User: How does a binder grip a site built mostly from loops, where aromatic rings lie among basic side chains and backbone groups available for hydrogen bonding? The target is a dinitrogenase iron-molybdenum cofactor biosynthesis domain-containing protein from a Micrarchaeota archaeon.

Target: MIEEYSFGRIVISGKEYSNDVILIGGKVYPEWWRRKGHFLSREDLGPILKAQIRTLIIGKGYNSVMRIGEDVREYCREKGIELIELGSREAVEKVNELMWGKRHATKDDADSAKPAKGIAAGIHLTC

Starting nanobody: QVQLVESGGGVVQAGGSLRLSCAASGSLSNIYQVAWYRQAPGNVRRLVAAIAVDADKANYEDSVRGRFTISRDNAENTVSLQMNSLKPEDTAIYYCNVKHAPGDYLGYEESWGQGTQVTVSS

Modelled complex:
Amino acid sequence: MIEEYSFGRIVISGKEYSNDVILIGGKVYPEWWRRKGHFLSREDLGPILKAQIRTLIIGKGYNSVMRIGEDVREYCREKGIELIELGSREAVEKVNELMWGKRHATKDDADSAKPAKGIAAGIHLTC
Amino acid sequence: QVQLVESGGGVVQAGGSLRLSCAASGSLSNIYQVAWYRQAPGNVRRLVAAIAVDADKANYEDSVRGRFTISRDNAENTVSLQMNSLKPEDTAIYYCNVKHAPGDYLGYEESWGQGTQVTVSS
Repeated sequence: MIEEYSFGRIVISGKEYSNDVILIGGKVYPEWWRRKGHFLSREDLGPILKAQIRTLIIGKGYNSVMRIGEDVREYCREKGIELIELGSREAVEKVNELMWGKRHATKDDADSAKPAKGIAAGIHLTC
Repeated sequence: QVQLVESGGGVVQAGGSLRLSCAASGSLSNIYQVAWYRQAPGNVRRLVAAIAVDADKANYEDSVRGRFTISRDNAENTVSLQMNSLKPEDTAIYYCNVKHAPGDYLGYEESWGQGTQVTVSS
């Protein structure tokens, strides 16, 4: 579960990350980079390309500077994947909602919940 | 490789201003981002301001927005942070950072300065 997000910083399941991350079914793939920095191409999806997902959430950065390439959009259309692109603050909230079914209201319920299958995310932490 | 050296830190009264400067030495190619981070005593290093170089856009952590201005001078290979209306909670070691790909695409390469102390007294 994503516990905190701020400019350049994210806390997931008690661990802090200062570089971009991919999440697939609750598993964190740290040190996510792209060939063109603030431009996401299909090859940059990495482990997402091998996952069986129905929804891909892309956090475009704190100020939504990251652009999403048409090849990513085409990939999602071809696979029947719903692409949700948001600024990273909103993307974090959406990941918690869809992957964890979660708000902060009931800690005990959250501890027993397993991450939803078929959800992946790529979160750009800075601009 | 690239070495970064910060300067401009010091002691200032609350409400005052300081200007930090970061000089890069060595080759800078394919820079994606220049940034300032800070680390208060007992805390983790946190991003304060960054320029997304490929989009030519600056952004700021909420607590400094409107008070701090990040800029860079491409010709001089310098990055600056103008800090106005300083508060005691701005007291920290400030670090310059760049992200770049120095010709072999194996992922981001980062360079960090050694840091410069900023102390804001009440």

Model: It has to cover nonpolar surface without stranding polar groups. Every structure and binding effect here is computed, not measured. Numbering is sequential along each chain, not an antibody scheme.

User: With the starting nanobody as the reference, what does A to D at position 101, in CDR3, do?

Model: The candidate ranks far lower. The alanine has no stable target contact, and the edited binder has no reliable pose, so contacts leave the drop unexplained.

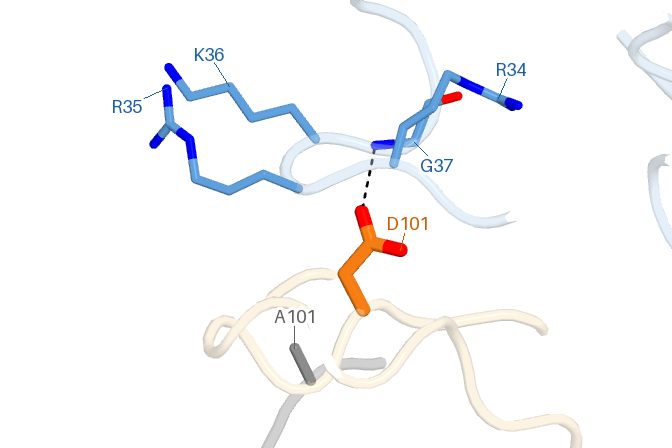
A to D at position 101, with the old side chain gray, the new one orange and target R34, R35, K36 and G37 blue. The close-ups each come from a single predicted structure, whose polar contacts are dashed; the description keeps to bonds found in a majority of the models.

User: And A to T at position 50 and A to V at 52, in CDR2, with L to A at 106 in CDR3?

Model: They are predicted to weaken binding greatly. In the reference, A50 rests on target F7 and A52 on target H38 and C127, while L106 has no lasting partner. Branched side chains may crowd these spots, though no edit is isolated.

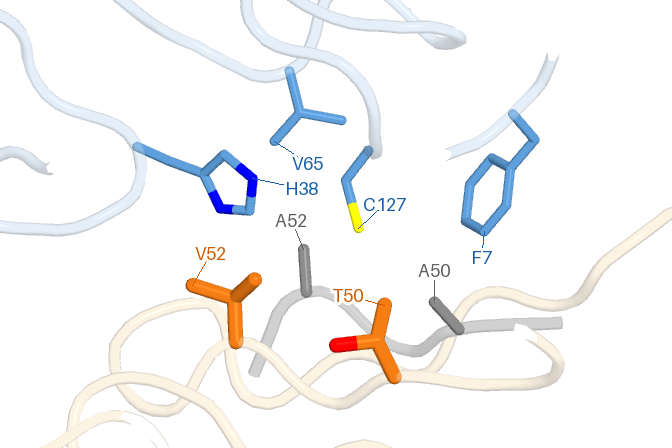
A to T at position 50 and A to V at 52, with target F7, H38 and C127.

User: What about Y to L at position 108, in CDR3?

Model: The ranking hardly moves, and the reference stays. The tyrosine touches target W33 and G37 and hydrogen-bonds to the G37 backbone. Leucine keeps none of this, suggesting those contacts are dispensable.

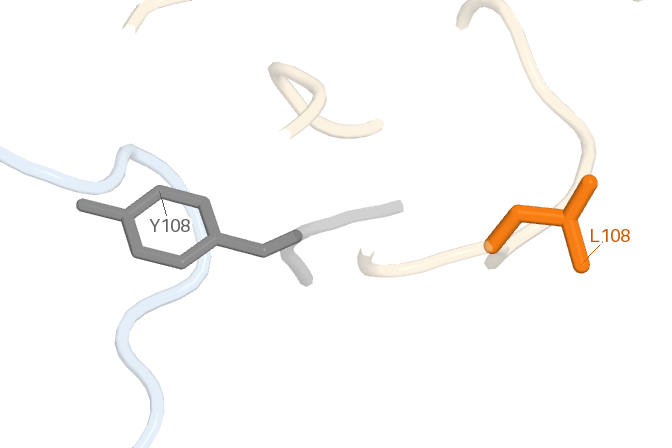
Y to L at position 108, with the old binder laid onto the new pose.

User: I to D at position 51 and N to Q at 59, in CDR2, plus G to K at 107 in CDR3?

Model: This is computed to be highly unfavorable. Binder I51 and G107 only graze the target, but N59 lies against target F7, Y62 and N63, hydrogen-bonding to the last. A longer amide might spoil that fit, although either new charge could also be responsible.

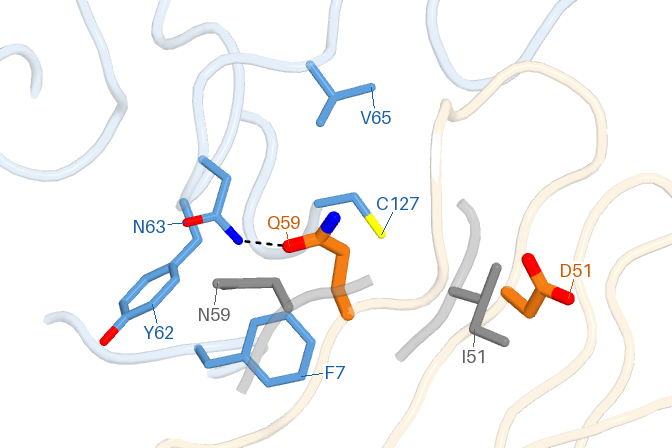
I to D at position 51 and N to Q at 59, with target F7, Y62 and N63.

User: Within CDR3, Y to S at position 105, Y to W at 108 and E to Q at 110?

Model: The candidate ranks lower. Serine removes the ring lying along target W33, R34 and R35, and tryptophan replaces the tyrosine bonded to target G37. Binder E110 only brushes target N19. The new placement is uncertain, as is the cause.

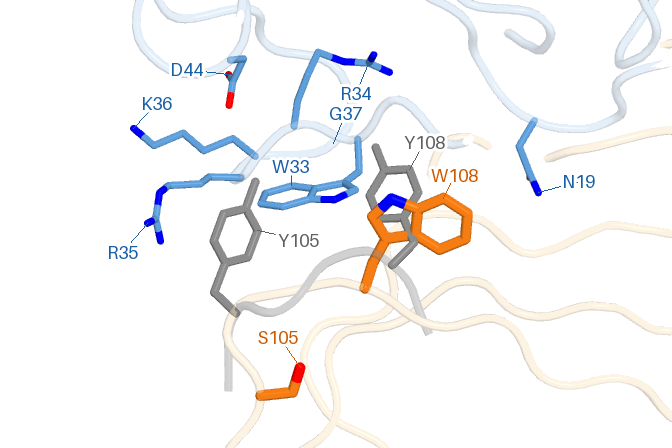
Y to S at position 105 and Y to W at 108, overlaid on the reference pose by target W33, R35 and G37.

User: A to M at position 50 alone?

Model: It is predicted to destabilize the complex severely. Alanine's methyl group meets target F7, probably leaving too little room for methionine.

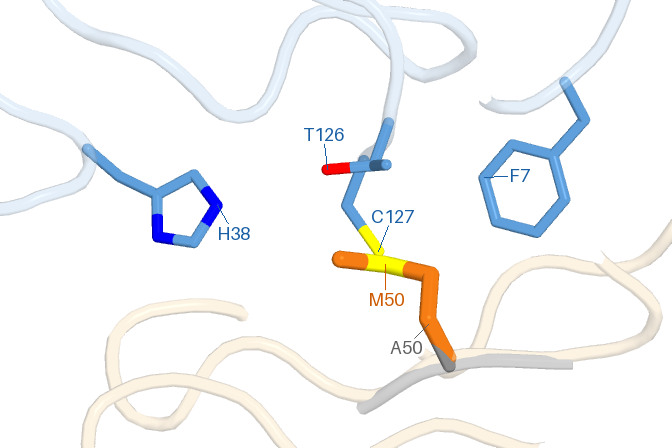
A to M at position 50, overlaid on the reference pose by target F7 and T126.

User: A to E at position 52, Y to Q at 105 and E to Y at 110?

Model: By the model, this candidate is much less likely to bind. A charge replaces the methyl against target H38 and C127, and the ring beside target W33 disappears. Either could hurt, but no dependable pose emerges.

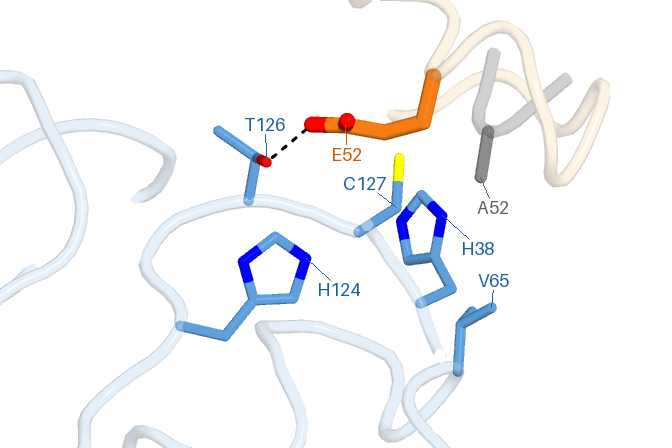
A to E at position 52, with target H38, V65 and C127.

User: D to I at position 54 in CDR2, with K to Q at 99 and Y to H at 105 in CDR3?

Model: Predicted binding weakens sharply. Binder D54 hydrogen-bonds to target H38, and binder K99 to target N19. Isoleucine's side chain cannot form such bonds, though its share of the loss is unknown.

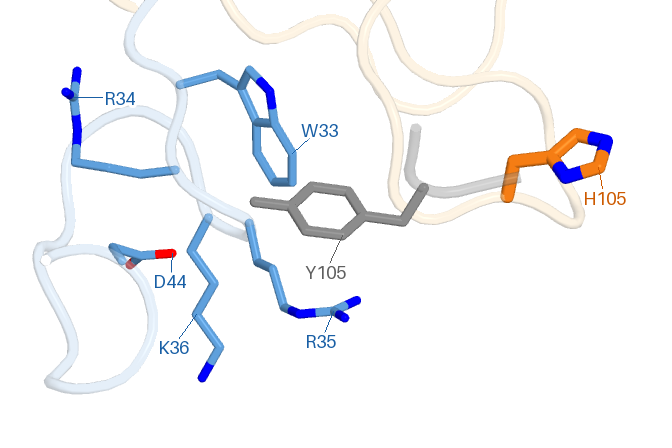
Y to H at position 105, overlaid on the reference pose by target W33, R34 and R35.

User: How does A to D at position 50 fare?

Model: It ranks far lower. A carboxylate is costly to bury against target F7. Together with the methionine result, this suggests the spot needs something both small and nonpolar.

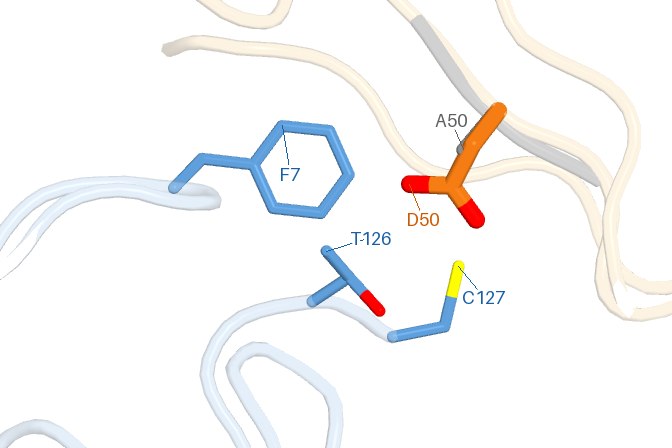
A to D at position 50, overlaid on the reference pose by target F7, T126 and C127.

User: Q to H at position 33, in CDR1?

Model: The edit is computed to be very unfavorable. Glutamine hydrogen-bonds to target T126, and histidine's rigid ring may be unable to reproduce that geometry.

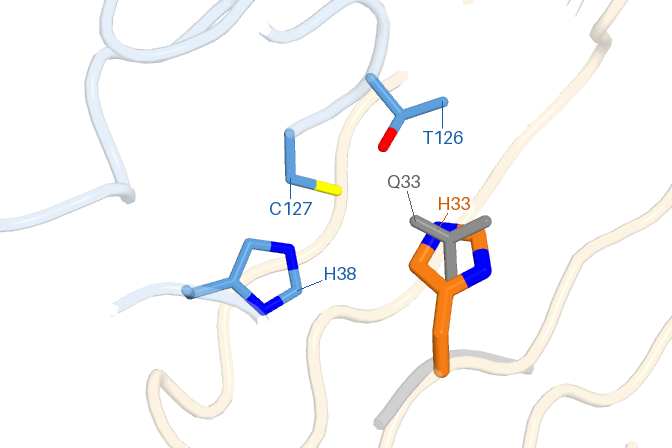
Q to H at position 33, overlaid on the reference pose by target H38 and T126.

User: K to Q at position 99, Y to M at 105 and Y to L at 108?

Model: The candidate ranks far below the reference. The old residues reach target N19 and the loop around W33. Since the leucine edit alone is neutral, suspicion falls on the other two or on the combination.

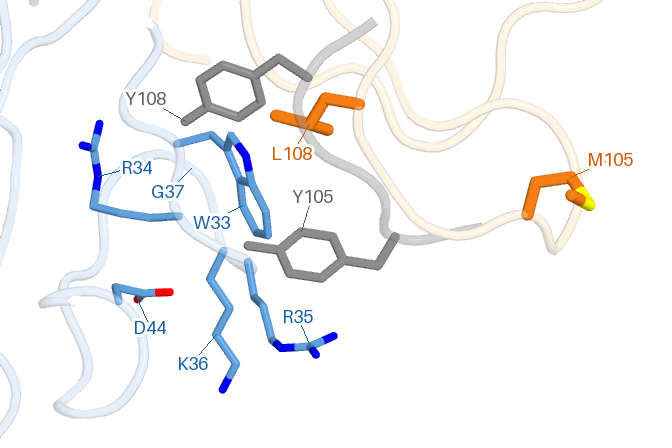
Y to M at position 105 and Y to L at 108, overlaid on the reference pose by target W33, R35 and G37.

User: Q to E at position 33, A to D at 101 and E to Q at 110?

Model: These are predicted to strengthen binding greatly, and the candidate becomes the reference. Binder E33 keeps the hydrogen bond to target T126 and now also nestles against it. D101 meets target K36 and hydrogen-bonds to the G37 backbone, Q110 settles on target W33, and binder K57 leaves target V65.

An acid plausibly suits this basic loop, yet D101 alone ranks far lower, so its effect apparently depends on the accompanying edits.

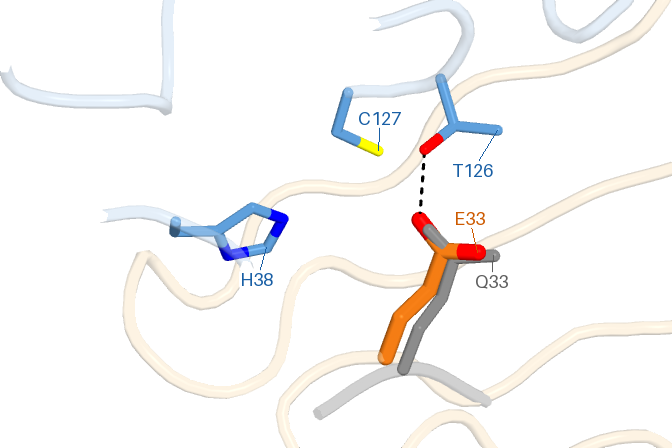
Q to E at position 33, with target H38, T126 and C127.

User: From there, Y to T at position 32 in CDR1, E to W at 33 and N to K at 59?

Model: Binding becomes far less likely, by the model. The edits remove the ring against target G37 and H38 and replace the hydrogen-bond partners of target T126 and N63. Any of these could matter.

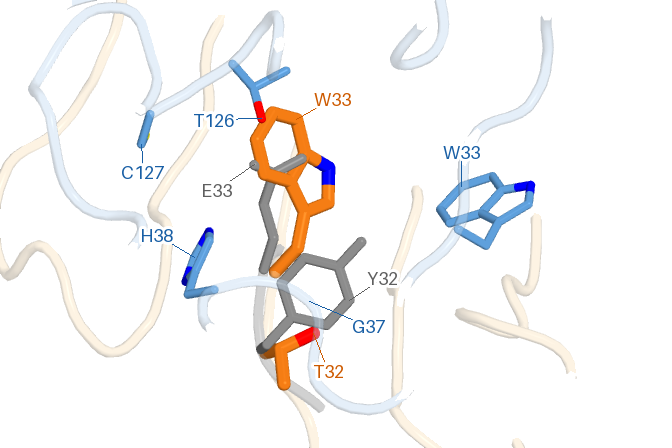
Y to T at position 32 and E to W at 33, overlaid on the reference pose by target G37, H38 and T126.

User: In CDR2, A to G at position 52, K to N at 57 and N to P at 59?

Model: A large destabilization is predicted. In the reference, A52 touches target V65 and C127, while K57 and N59 meet target N63. Proline lacks asparagine's side-chain amide, and it or glycine could distort the binder's backbone.

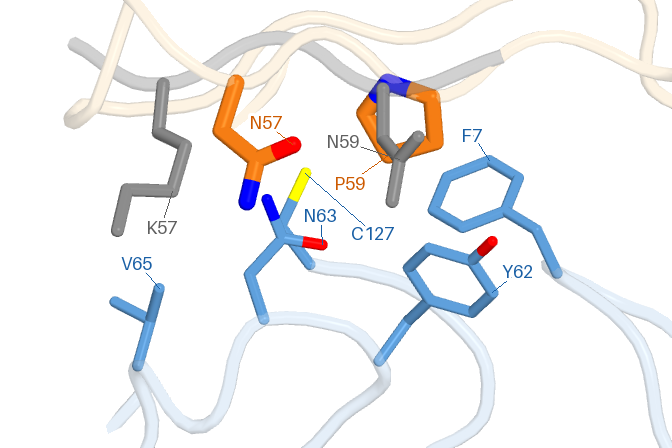
K to N at position 57 and N to P at 59, with target F7, Y62 and N63.

User: Y to V at position 32 by itself?

Model: That ranks much lower. Valine probably cannot span target G37 and H38 as the flat ring does, and the binder finds no convincing placement.

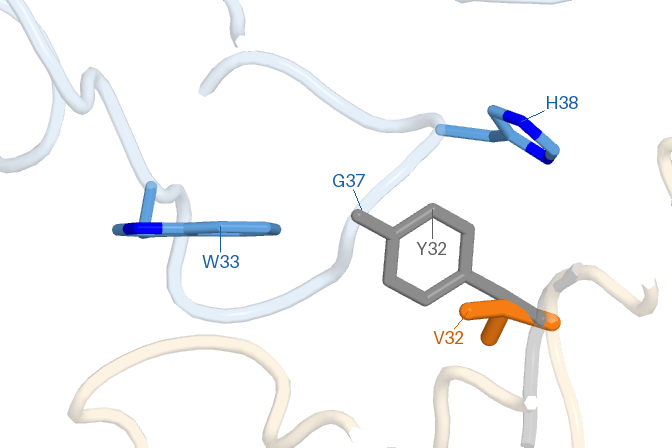
Y to V at position 32, overlaid on the reference pose by target G37 and H38.

User: P to T at position 102, in CDR3?

Model: It is predicted to stabilize the complex, making this the new reference. Proline leans on target R35, whereas threonine forms a backbone-to-backbone hydrogen bond with it. Replacing proline frees a backbone NH and relaxes the loop, which may matter more than the new side chain.

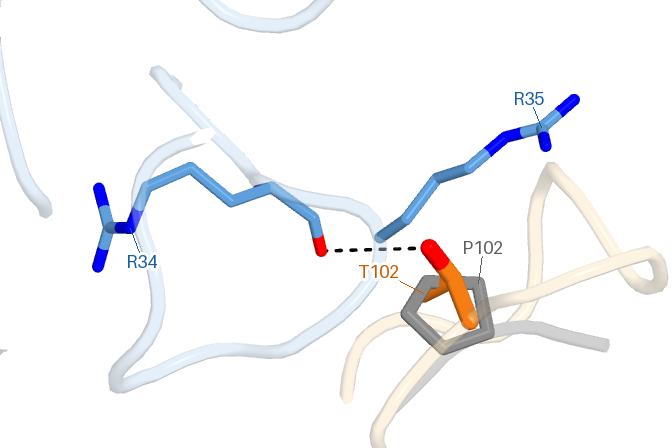
P to T at position 102, with target R34 and R35.

User: Y to F at position 32, D to N at 101 and T to R at 102?

Model: The set is computed to be unfavorable. Binder F32 and N101 preserve their contacts, but R102 loses the bond to target R35. Binder K99, E109 and Q110 leave target W33, while Y108 reaches it and Y105 meets target E43. Added positive charge near the target's basic loop may shift CDR3.

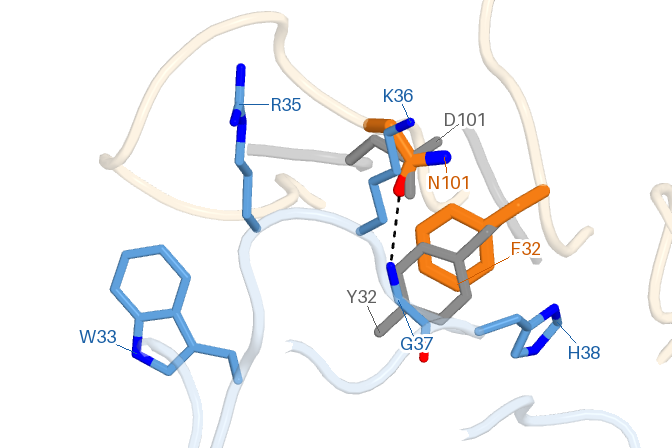
Y to F at position 32 and D to N at 101, with target K36, G37 and H38.

User: D to E at position 54, with T to G at 102 and E to P at 109 in CDR3?

Model: The candidate ranks about level, so the reference stays. Binder E54 loses target H38 and only skims R67, while P109 still touches target W33. G102 retains the bond to target R35, supporting a backbone role, although opposing effects could be cancelling.

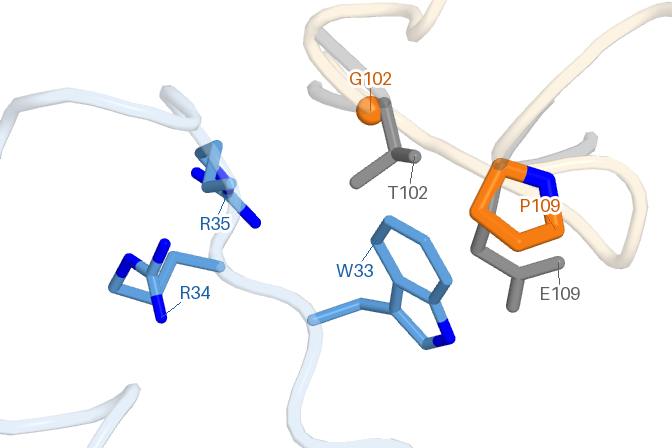
T to G at position 102 and E to P at 109, with target W33, R34 and R35.

User: Which design is best overall, and what does this target want?

Model: The reference carrying E33, D101, T102 and Q110 is best, ranking far above the start.

Final nanobody: QVQLVESGGGVVQAGGSLRLSCAASGSLSNIYEVAWYRQAPGNVRRLVAAIAVDADKANYEDSVRGRFTISRDNAENTVSLQMNSLKPEDTAIYYCNVKHDTGDYLGYEQSWGQGTQVTVSS

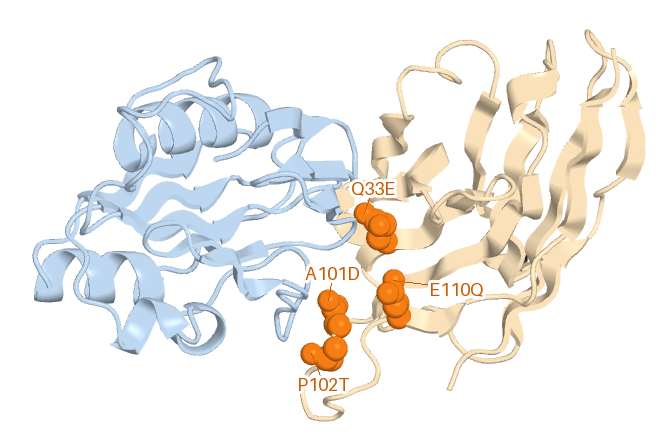
The final complex, with the target pale blue, the binder pale orange and side chains that differ from the start as orange spheres.

In CDR1, the predictions favor an aromatic ring at 32 against target G37 and H38, and a flexible hydrogen-bonding side chain at 33 for target T126. In CDR2, they favor alanine at 50 against target F7 and, less certainly, alanine at 52 by target C127 and asparagine at 59 for target N63. The unedited framework adds L47 against target F7 and a salt bridge from R46 to target E16.

In CDR3, they favor D101 by target K36 and Q110 on target W33, as a set with binder E33, plus a backbone at 102 free to bond with target R35. They disfavor bulk or charge at binder position 50, valine at 32, histidine at 33 and, tentatively, extra positive charge facing the target's basic loop.